# Design review: an antibody Fv against a Flavobacterium nucleotidyltransferase domain protein

The starting design is an antibody Fv that sits with both chains across a largely acidic face of its target, a nucleotidyltransferase domain-containing protein from Flavobacterium sp.

Target: MYTIKKLHTHIQNFLSELEVNNFVISRVVLFGSYAKGGVHENSDIDLAIWLKNYTDQQQDFLSKISAKFYPINAKFYDANETEEEDPFVGIIEQTGKELPIENIKKTTLWT

Starting design: VH: EVQLVESGGGLVQPGKSLKLSCEASGFTFSKYSMHWVRQAPGRGLESVAYISKDGSYTKYADAVKGRFTVSRDNAKNLLFLQMNILKSEDTAMYYCARDLRTLAYWGQGTMVTVSS VL: DIQMTQSPSSLPASLGDRVTINCQASQDLQKDVNWYQQKPGKAPKLLIYYADYLYDGVPSRFSGSGSGRDSSFTISSLESEDIGSYYCQQSLLWLYTFGPGTKLEIK

In silico complex, binder last:
């Protein structure tokens, strides 16, 4: 399981990799156990990420990037579309913690 | 209410062609990626084809590449599967399913039987 | 393509039993695994998504767990309406792939 510092650094490294690959990040929400509590040794880091330049063709590529950052589980969204009937949206809105993206390298994950 | 209705199945000889349709209603069809999934009698589920929301990106199972083509008409709320050079192993129930992170909505299926 | 396996392939069980079905993937799925129930002659029905989230309207006796290459599906107390086939499915990469299925039967 990740300490707050390691969690912060690992998320920053992942988001930086997305930017190096020319993705424009609009919004990031941490959800799951690291957002709501109940963290254990095998807990995943659950992220929802909105991209301004998302296309369906990029989903396989995005999944391959995400796989390099175990134990991050990332869900990618088109920042230009509404997520009607998406099964995750309710869970993310109720349990999620928005991460500040104005400075990706300075992320505060706990309050 | 979300509904998906497949049609166009039937008995067909090997080497022949068949085109399946799926009519969507109760939702904004153009906002959802779509799948064709098949199930041979007494067998498990097998994904056949994927098509993106606007139809510009497709993926196929190896077993059907070069023979099957998925397409959609968003103005008419229709999804299609063109099946060419049919083989006996293509005999299956064919389902269309709506994709939004998972496959929560499925049609009832249309049966395709490929037999001499 | 991502290959999926399931164990057991057939599962005879008694009413009230705790039932567990396991699923393995050829690569790390993170939590992009879903579970479906299929009754004879019917389309599959989504039960669990994102490894451990219960789909709307699904009874709480159903649950899922796991991440990476291994996941599991549990029925805490088997009921007669739970007879059918159960499939895991990866949703990490298109084209999605299914496990071979587990046929759940009442002894």
């Amino acid at each position: 399981m990740y300490t707050i510092k390691k969690l912060h650094t690992h998320i920053q490294n992942f988001l930086s990799e997305l930017e190096v690959n020319n993705f424009v990040i609009s919004r990031v929400v941490l959800f799951g156990s690291y957002a709501k509590g109940g963290v254990h040794e095998n807990s995943d880091i659950d992220l929802a990420i909105w991209l301004k330049n998302y296309t369906d063709q990029q989903q396989d590529f995005l999944s391959k990037i995400s796989a390099k950052f175990y134990p991050i589980n990332a869900k990618f969204y088109d920042a230009n579309e509404t997520e009607e009937e998406d099964p995750f949206v309710g869970i993310i809105e109720q349990t999620g913690k928005e991460l500040p993206i104005e400075n990706i390298k300075k992320t505060t994950l706990w309050t | 209410e979300v509904q998906l209705v497949e049609s166009g199945g039937g008995l067909v000889q090997p080497g022949k062609s068949l085109k399946l349709s799926c009519e969507a209603s109760g939702f904004t069809f153009s906002k959802y990626s779509m799948h064709w999934v098949r199930q041979a009698p007494g067998r498990g589920l097998e994904s056949v084809a994927y098509i993106s929301k606007d139809g510009s990106y497709t993926k196929y199972a190896d077993a059907v590449k070069g023979r099957f083509t998925v397409s959609r008409d968003n103005a008419k709320n229709l999804l299609f599967l063109q099946m060419n050079i049919l083989k006996s192993e293509d005999t299956a129930m064919y389902y269309c399913a709506r994709d939004l992170r998972t496959l929560a909505y499925w049609g009832q299926g249309t049966m395709v039987t490929v037999s001499s | 393509d991502i290959q999926m396996t399931q164990s057991p392939s057939s599962l005879p069980a008694s009413l009230g039993d705790r039932v567990t079905i396991n699923c393995q993937a050829s690569q790390d799925l993170q939590k992009d695994v879903n579970w479906y129930q299929q009754k004879p002659g019917k389309a599959p029905k989504l039960l669990i998504y994102y490894a451990d989230y219960l789909y709307d309207g699904v009874p709480s006796r159903f649950s899922g767990s796991g991440s990476g290459r291994d996941s599991s599906f549990t029925i805490s107390s088997l009921e007669s309406e739970d007879i059918g086939s159960y499939y895991c499915q990866q949703s990490l990469l298109w084209l999605y792939t299914f496990g071979p299925g587990t046929k759940l039967e009442i002894k």

Numbering is sequential along each chain. Binder residues are marked VH or VL, and unmarked residues belong to the target.

VH supplies positive charge: VH Lys53, VH Lys59, VH Arg98 and VH Arg101 form salt bridges with Glu81, Asp60, Glu85 and Asp86, respectively. Tyrosines in and beside CDR-L2 cover a hydrophobic patch of Phe31, Phe88 and Ile91, while CDR-L3 meets the helical stretch from Asp56 to Asp60.

All structures and effects on binding are computed, reflecting a model's judgement of the interface rather than measurement.

## Round 1: VH K53D/R98N

VH Lys53 pairs with Glu81, and VH Arg98 with Glu85. Where K53D/R98N is made, predicted affinity falls steeply, and the starting design remains the current lead. The variant cannot be placed reliably. Removing positive charges and adding a carboxylate probably suits this acidic surface poorly.

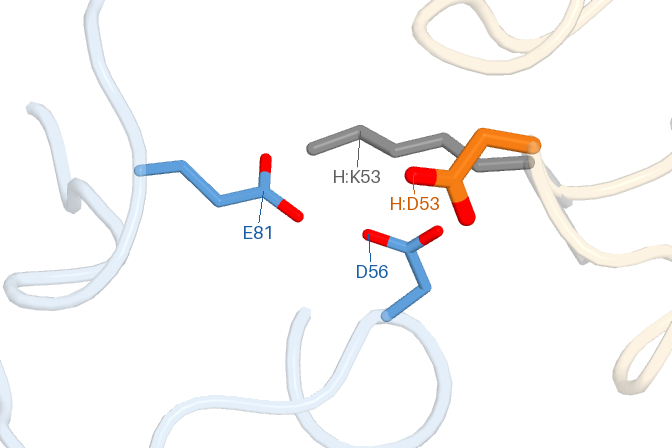
VH K53D is laid onto the earlier pose near target Asp56 and Glu81, with the old side chain gray, the new one orange and target residues blue. Dashes in these pictures mark polar contacts in a single prediction; some don't hold up in repeat predictions, and the text doesn't count them.

## Round 2: VL D32S/L92Q

VL Asp32 forms a salt bridge with Lys75, while VL Leu92 grazes Gln59 and Ser63. What D32S/L92Q does to modelled binding is weaken it. No dependable pose emerges, so the cost could lie in the lost charge, the more polar CDR-L3, or both.

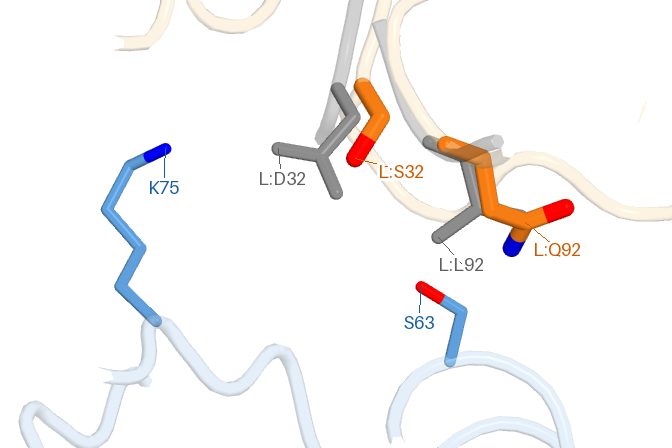
VL D32S/L92Q is shown with target Ser63 and Lys75.

## Round 3: VH S52Q / VL L93S

VH Ser52 rests against Asp56, and VL Leu93 against Asp60. This variant's predicted affinity sinks far below the current lead's. Its placement is uncertain, but glutamine may crowd the helix, and serine may offer it too little surface.

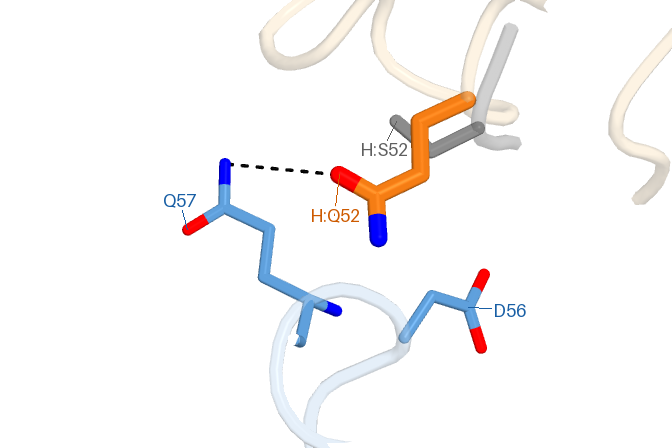
VH S52Q is shown with target Asp56 and Gln57.

## Round 4: VH S52R / VL D32N

These mutations replace the serine beside Asp56 and the aspartate paired with Lys75. Together they seem to diminish computed affinity greatly, and the model settles on no clear arrangement. Making the binder more positive is apparently not enough, even against an acidic face.

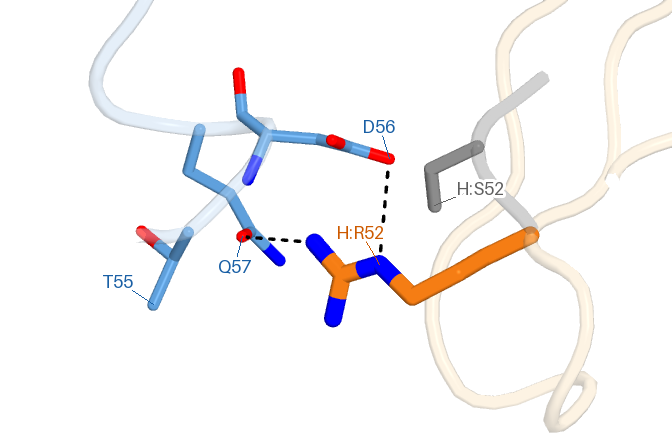
VH S52R is shown with target Thr55, Asp56 and Gln57.

## Round 5: VH K53I / VL W94Q

VH Lys53 bridges to Glu81, and VL Trp94 lies against Asp56 and Gln59. Once both are replaced, the binder is predicted to hold the target more loosely. The lost lysine charge is a plausible cause, though there is no trustworthy pose to support that reading.

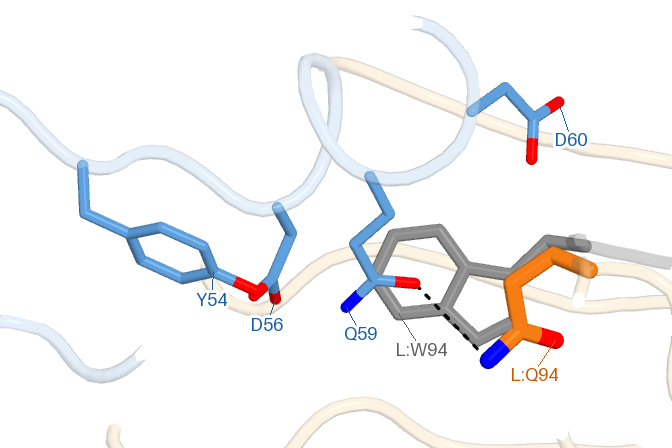
VL W94Q is shown with target Tyr54, Asp56, Gln59 and Asp60.

## Round 6: VH S56Q / VL Q30I

VH Ser56 only brushes Gln57, while VL Gln30 contacts Asn73. Where these mutations are made, predicted affinity is about preserved, and the current lead stands.

VH Gln56 finds no stable partner, and VL Ile30 touches Asp44 as well as Asn73. The VH Lys53 backbone gains a hydrogen bond to Asp56 as VL Ser67 loses its bond to Asp44, changes that may cancel.

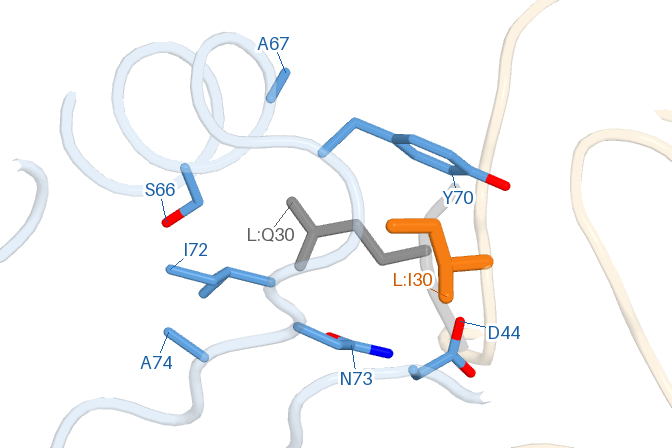
VL Q30I is shown with target residues including Asp44, Ser66 and Asn73.

## Round 7: VH K59H / VL Y50L

VH Lys59 pairs with Asp60. VL Tyr50 nestles against Phe31, Lys75 and Phe88 and hydrogen-bonds to Asp46. The predicted effect on binding is to weaken it severely, leaving no reliable pose. Histidine is mostly neutral, and leucine lacks both ring and hydroxyl, so either mutation could remove an anchor.

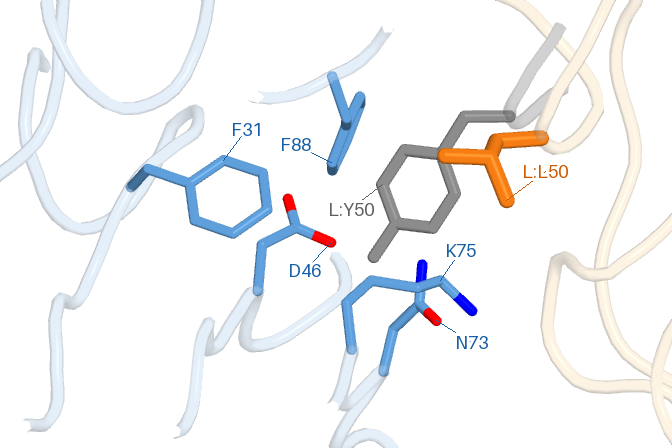
VL Y50L is shown with target Phe31, Asp46, Asn73, Lys75 and Phe88.

## Round 8: VH Y50F/L100P

VH Tyr50 scarcely reaches Asp56, and VH Leu100 sits against the loop residues Glu85 and Asp86. The Y50F/L100P variant's predicted affinity rises above the starting design's, making it the current lead.

VH Phe50 has no steady contact, and VH Pro100 keeps the leucine's partners. VH Tyr32 now meets Glu85 and hydrogen-bonds to its backbone, and VH Thr102 reaches Pro87, although VL Ser67 loses its bond to Asp44. Proline may hold CDR-H3 in a shape suited to this loop, but its share of the gain is not isolated.

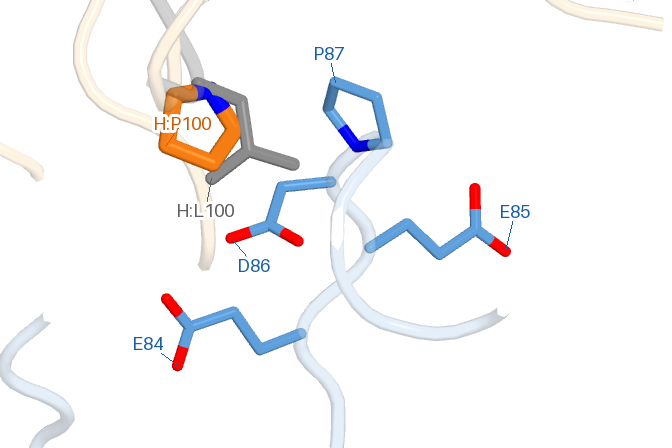
VH L100P is shown with target Glu84, Glu85, Asp86 and Pro87.

## Round 9: VH S52Y / VL W94Y

Both original residues touch Asp56, and VL Trp94 also meets Gln59, bonding to it through the backbone. The paired tyrosines seem to diminish modelled affinity sharply, and the pose is unresolved. As in rounds 3 and 4, a larger residue replaces VH Ser52, which suggests limited room there.

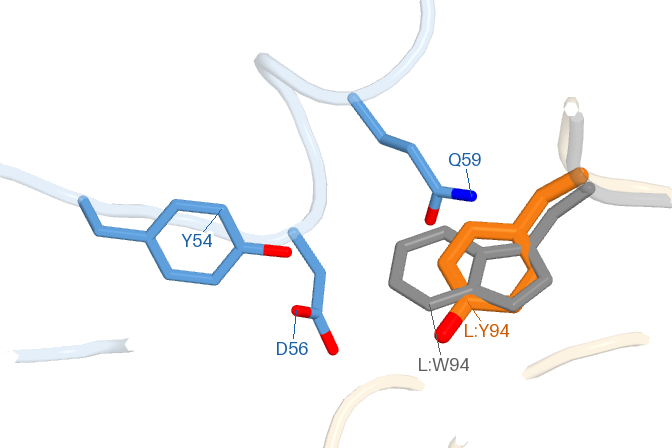
VL W94Y is shown with target Tyr54, Asp56 and Gln59.

## Round 10: VH Y32G / VL Y53R

VH Tyr32 engages Glu85, and VL Tyr53 covers Ile91. Once both are mutated, the binder is expected to bind much as before, so the current lead stays.

VH Gly32 gives up Glu85, but VH Tyr105 comes against it, perhaps compensating. VL Arg53 still touches Ile91, plausibly through its aliphatic stem, while CDR-L3 exchanges some contacts along the helix.

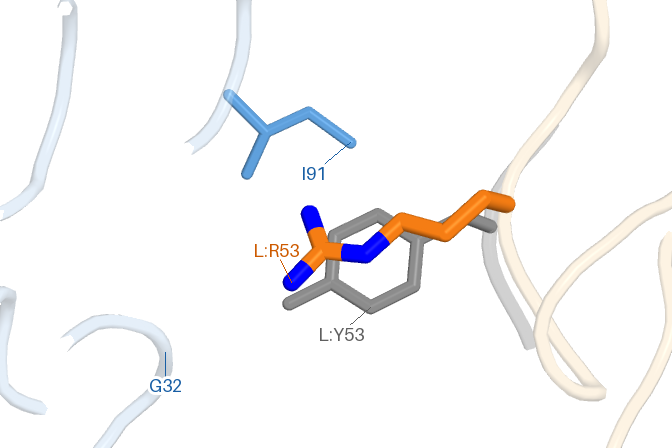
VL Y53R is shown with target Gly32 and Ile91.

## Round 11: VH Y32F/R101H

VH Tyr32 bonds to the Glu85 backbone. VH Arg101 bridges to Asp86, bonds to the Phe76 backbone and touches Phe88. Where Y32F/R101H is made, computed affinity drops, and the pair is set aside.

VH Phe32 shifts to Glu84, while VH His101 lies against Lys75 and Tyr77 and hydrogen-bonds to Asp86. These contacts may not repay the lost salt bridge and backbone bonds.

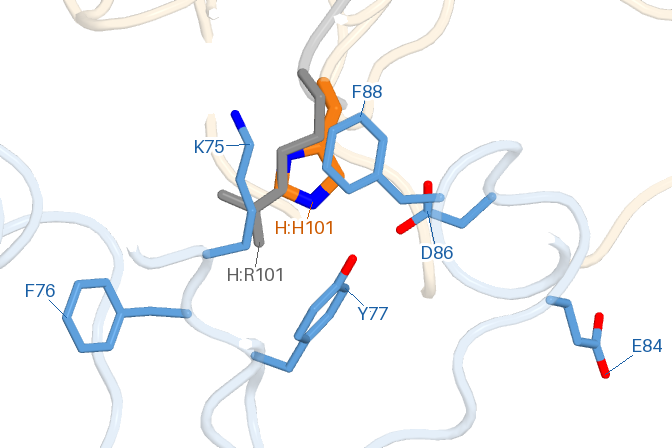
VH R101H is shown with target residues including Lys75, Phe76, Tyr77 and Asp86.

## Round 12: VH Y32F / VL W94T

VH Tyr32 again starts at Glu85, and VL Trp94 against Asp56 and Gln59. What this pair does to predicted binding is strengthen it greatly, and the variant becomes the current lead.

VH Phe32 stays against Glu85 without the hydrogen bond. VL Thr94 bonds to Asp60 through both side chain and backbone, and the VL Leu92 backbone gains a bond to Ser63. A small polar residue may let CDR-L3 fit the helix more closely. Since VH Y32F also appears in round 11, its partner seems to matter, though neither mutation is tested alone.

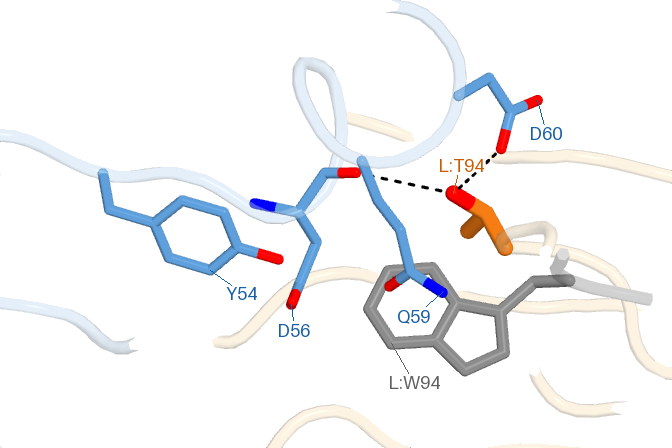
VL W94T is shown with target Tyr54, Asp56, Gln59 and Asp60.

## Round 13: VH D99G/R101H

VH Asp99 has no stable target contact. VH Arg101 now bridges to Glu81 and Asp86 and contacts Phe76 and Tyr77, but sits close to the positive Lys75. The D99G/R101H variant's predicted affinity rises above the current lead's, and it takes over.

VH Gly99 also lacks a partner. VH His101 hydrogen-bonds to Lys75 and Glu81 and touches Tyr77 and Asp86. VH Lys53 gains a salt bridge to Asp78, while VL Asp32 loses its bridge to Lys75. Relief of charge repulsion may help. Given round 11, any benefit of histidine probably depends on context, such as the flexible glycine or the altered CDR-L3.

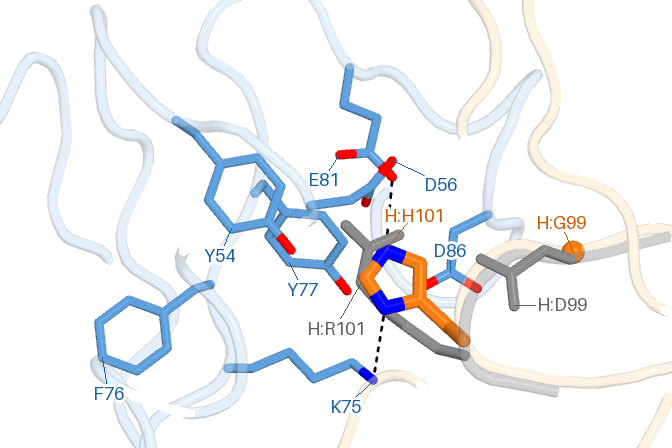
VH D99G/R101H is shown with target residues including Lys75, Tyr77, Glu81 and Asp86.

## Round 14: VL Q30N/T94L

VL Gln30 touches Asn73 and bonds to Ser66 and the Ala74 backbone. VL Thr94 bonds to Asp60 and the Asp56 backbone. Q30N/T94L seems to diminish predicted affinity greatly and is not kept.

The shorter VL Asn30 engages only Asn73. VL Leu94 touches Gln59 and retains the backbone bond to Asp60, but has no hydroxyl. Backbone bonds from VL residues 91–93 to Gln59 disappear. These losses probably outweigh the restored bridge between VL Asp32 and Lys75.

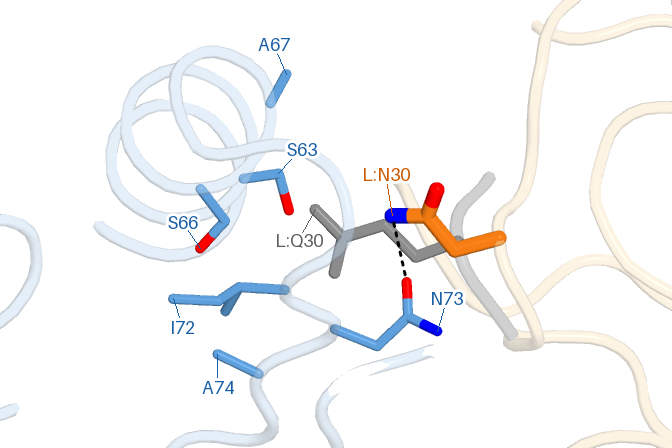
VL Q30N is shown with target residues including Ser66, Asn73 and Ala74.

## Round 15: VH K53H / VL S91T

VH Lys53 pairs with Asp78, and the VL Ser91 backbone bonds to Gln59. Once these mutations are in place, the binder is predicted to bind far more loosely, so the current lead holds.

VH His53 offers only a backbone bond to Asp56, and VL Thr91 merely skims Gln59. A salt bridge from VH Lys31 to Glu84 also goes. Reduced charge pairing and a disturbed CDR-L3 could both contribute.

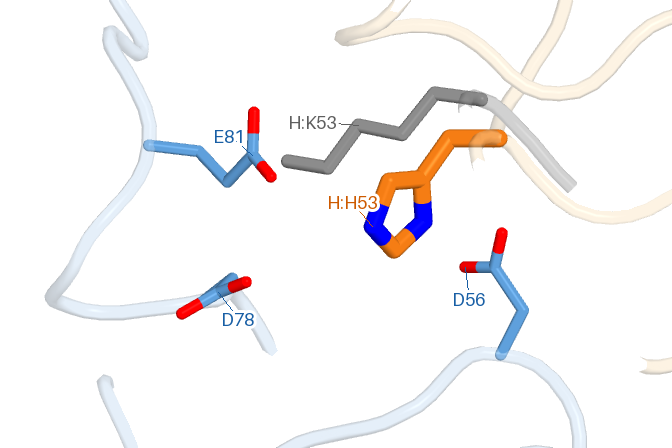
VH K53H is shown with target Asp56, Asp78 and Glu81.

## Round 16: VH F50L / VL Y53W

In the current lead, VH Phe50 touches Asp56, and VL Tyr53 covers Phe88 and Ile91. Where both are mutated, modelled affinity is roughly preserved, and the variant is not adopted. Each new side chain keeps its predecessor's partners, suggesting some tolerance of size at these positions.

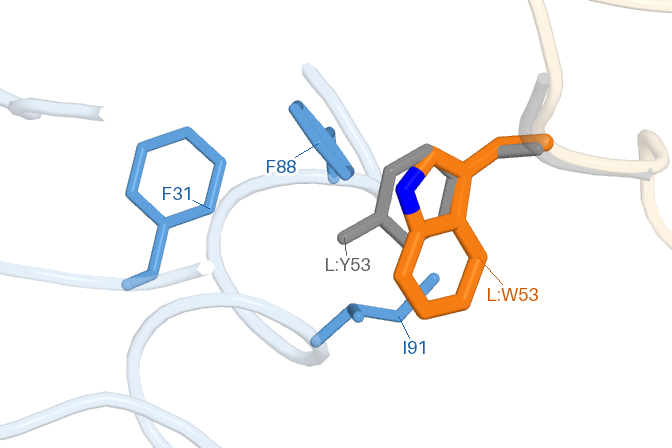
VL Y53W is shown with target Phe31, Phe88 and Ile91.

## The final design

The best design comes from round 13. It carries VH Y32F/Y50F/D99G/L100P/R101H and VL W94T, has a confidently modelled interface, and is predicted to bind far better than the start.

Final design: VH: EVQLVESGGGLVQPGKSLKLSCEASGFTFSKFSMHWVRQAPGRGLESVAFISKDGSYTKYADAVKGRFTVSRDNAKNLLFLQMNILKSEDTAMYYCARGPHTLAYWGQGTMVTVSS VL: DIQMTQSPSSLPASLGDRVTINCQASQDLQKDVNWYQQKPGKAPKLLIYYADYLYDGVPSRFSGSGSGRDSSFTISSLESEDIGSYYCQQSLLTLYTFGPGTKLEIK

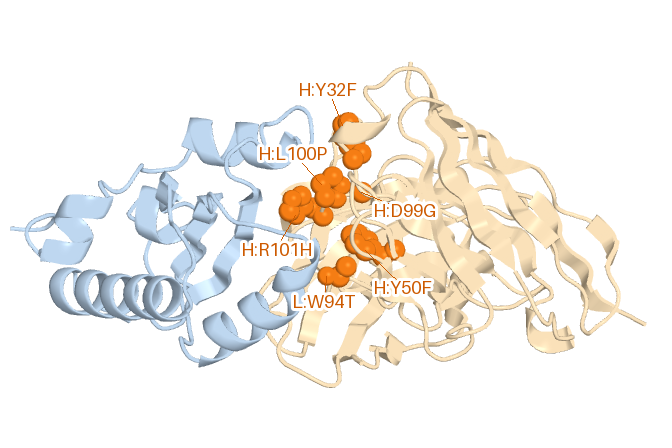
The final complex shows the target in pale blue and the binder in pale orange, with side chains that differ from the start as orange spheres.

## What this target wants

Because every round pairs its mutations, preferences at single positions are inferences.

Along the helix, the predictions favor a small hydroxyl-bearing residue at VL 94 for Asp60, with the CDR-L3 backbone bonded to Gln59. Nearby, glutamine at VL 30 spans Ser66 and Ala74, although isoleucine appears tolerated in the starting design.

Across the acidic face, they favor lysines at VH 31, VH 53 and VH 59, opposite Glu84, Asp78 and Asp60. Phenylalanine at VH 32 and proline at VH 100 fit the Glu85 loop. Beside Lys75, histidine at VH 101 is favored when accompanied by VH Gly99 and VL Thr94.

On the hydrophobic patch, they favor keeping VL Tyr50, which also bonds to Asp46, and a large side chain at VL 53 over Ile91.

The predictions argue against enlarging VH Ser52, removing the charge of VH Lys53, or placing leucine at VL 50 or VL 94. Positive charge appears most useful where it has both room and an acidic partner.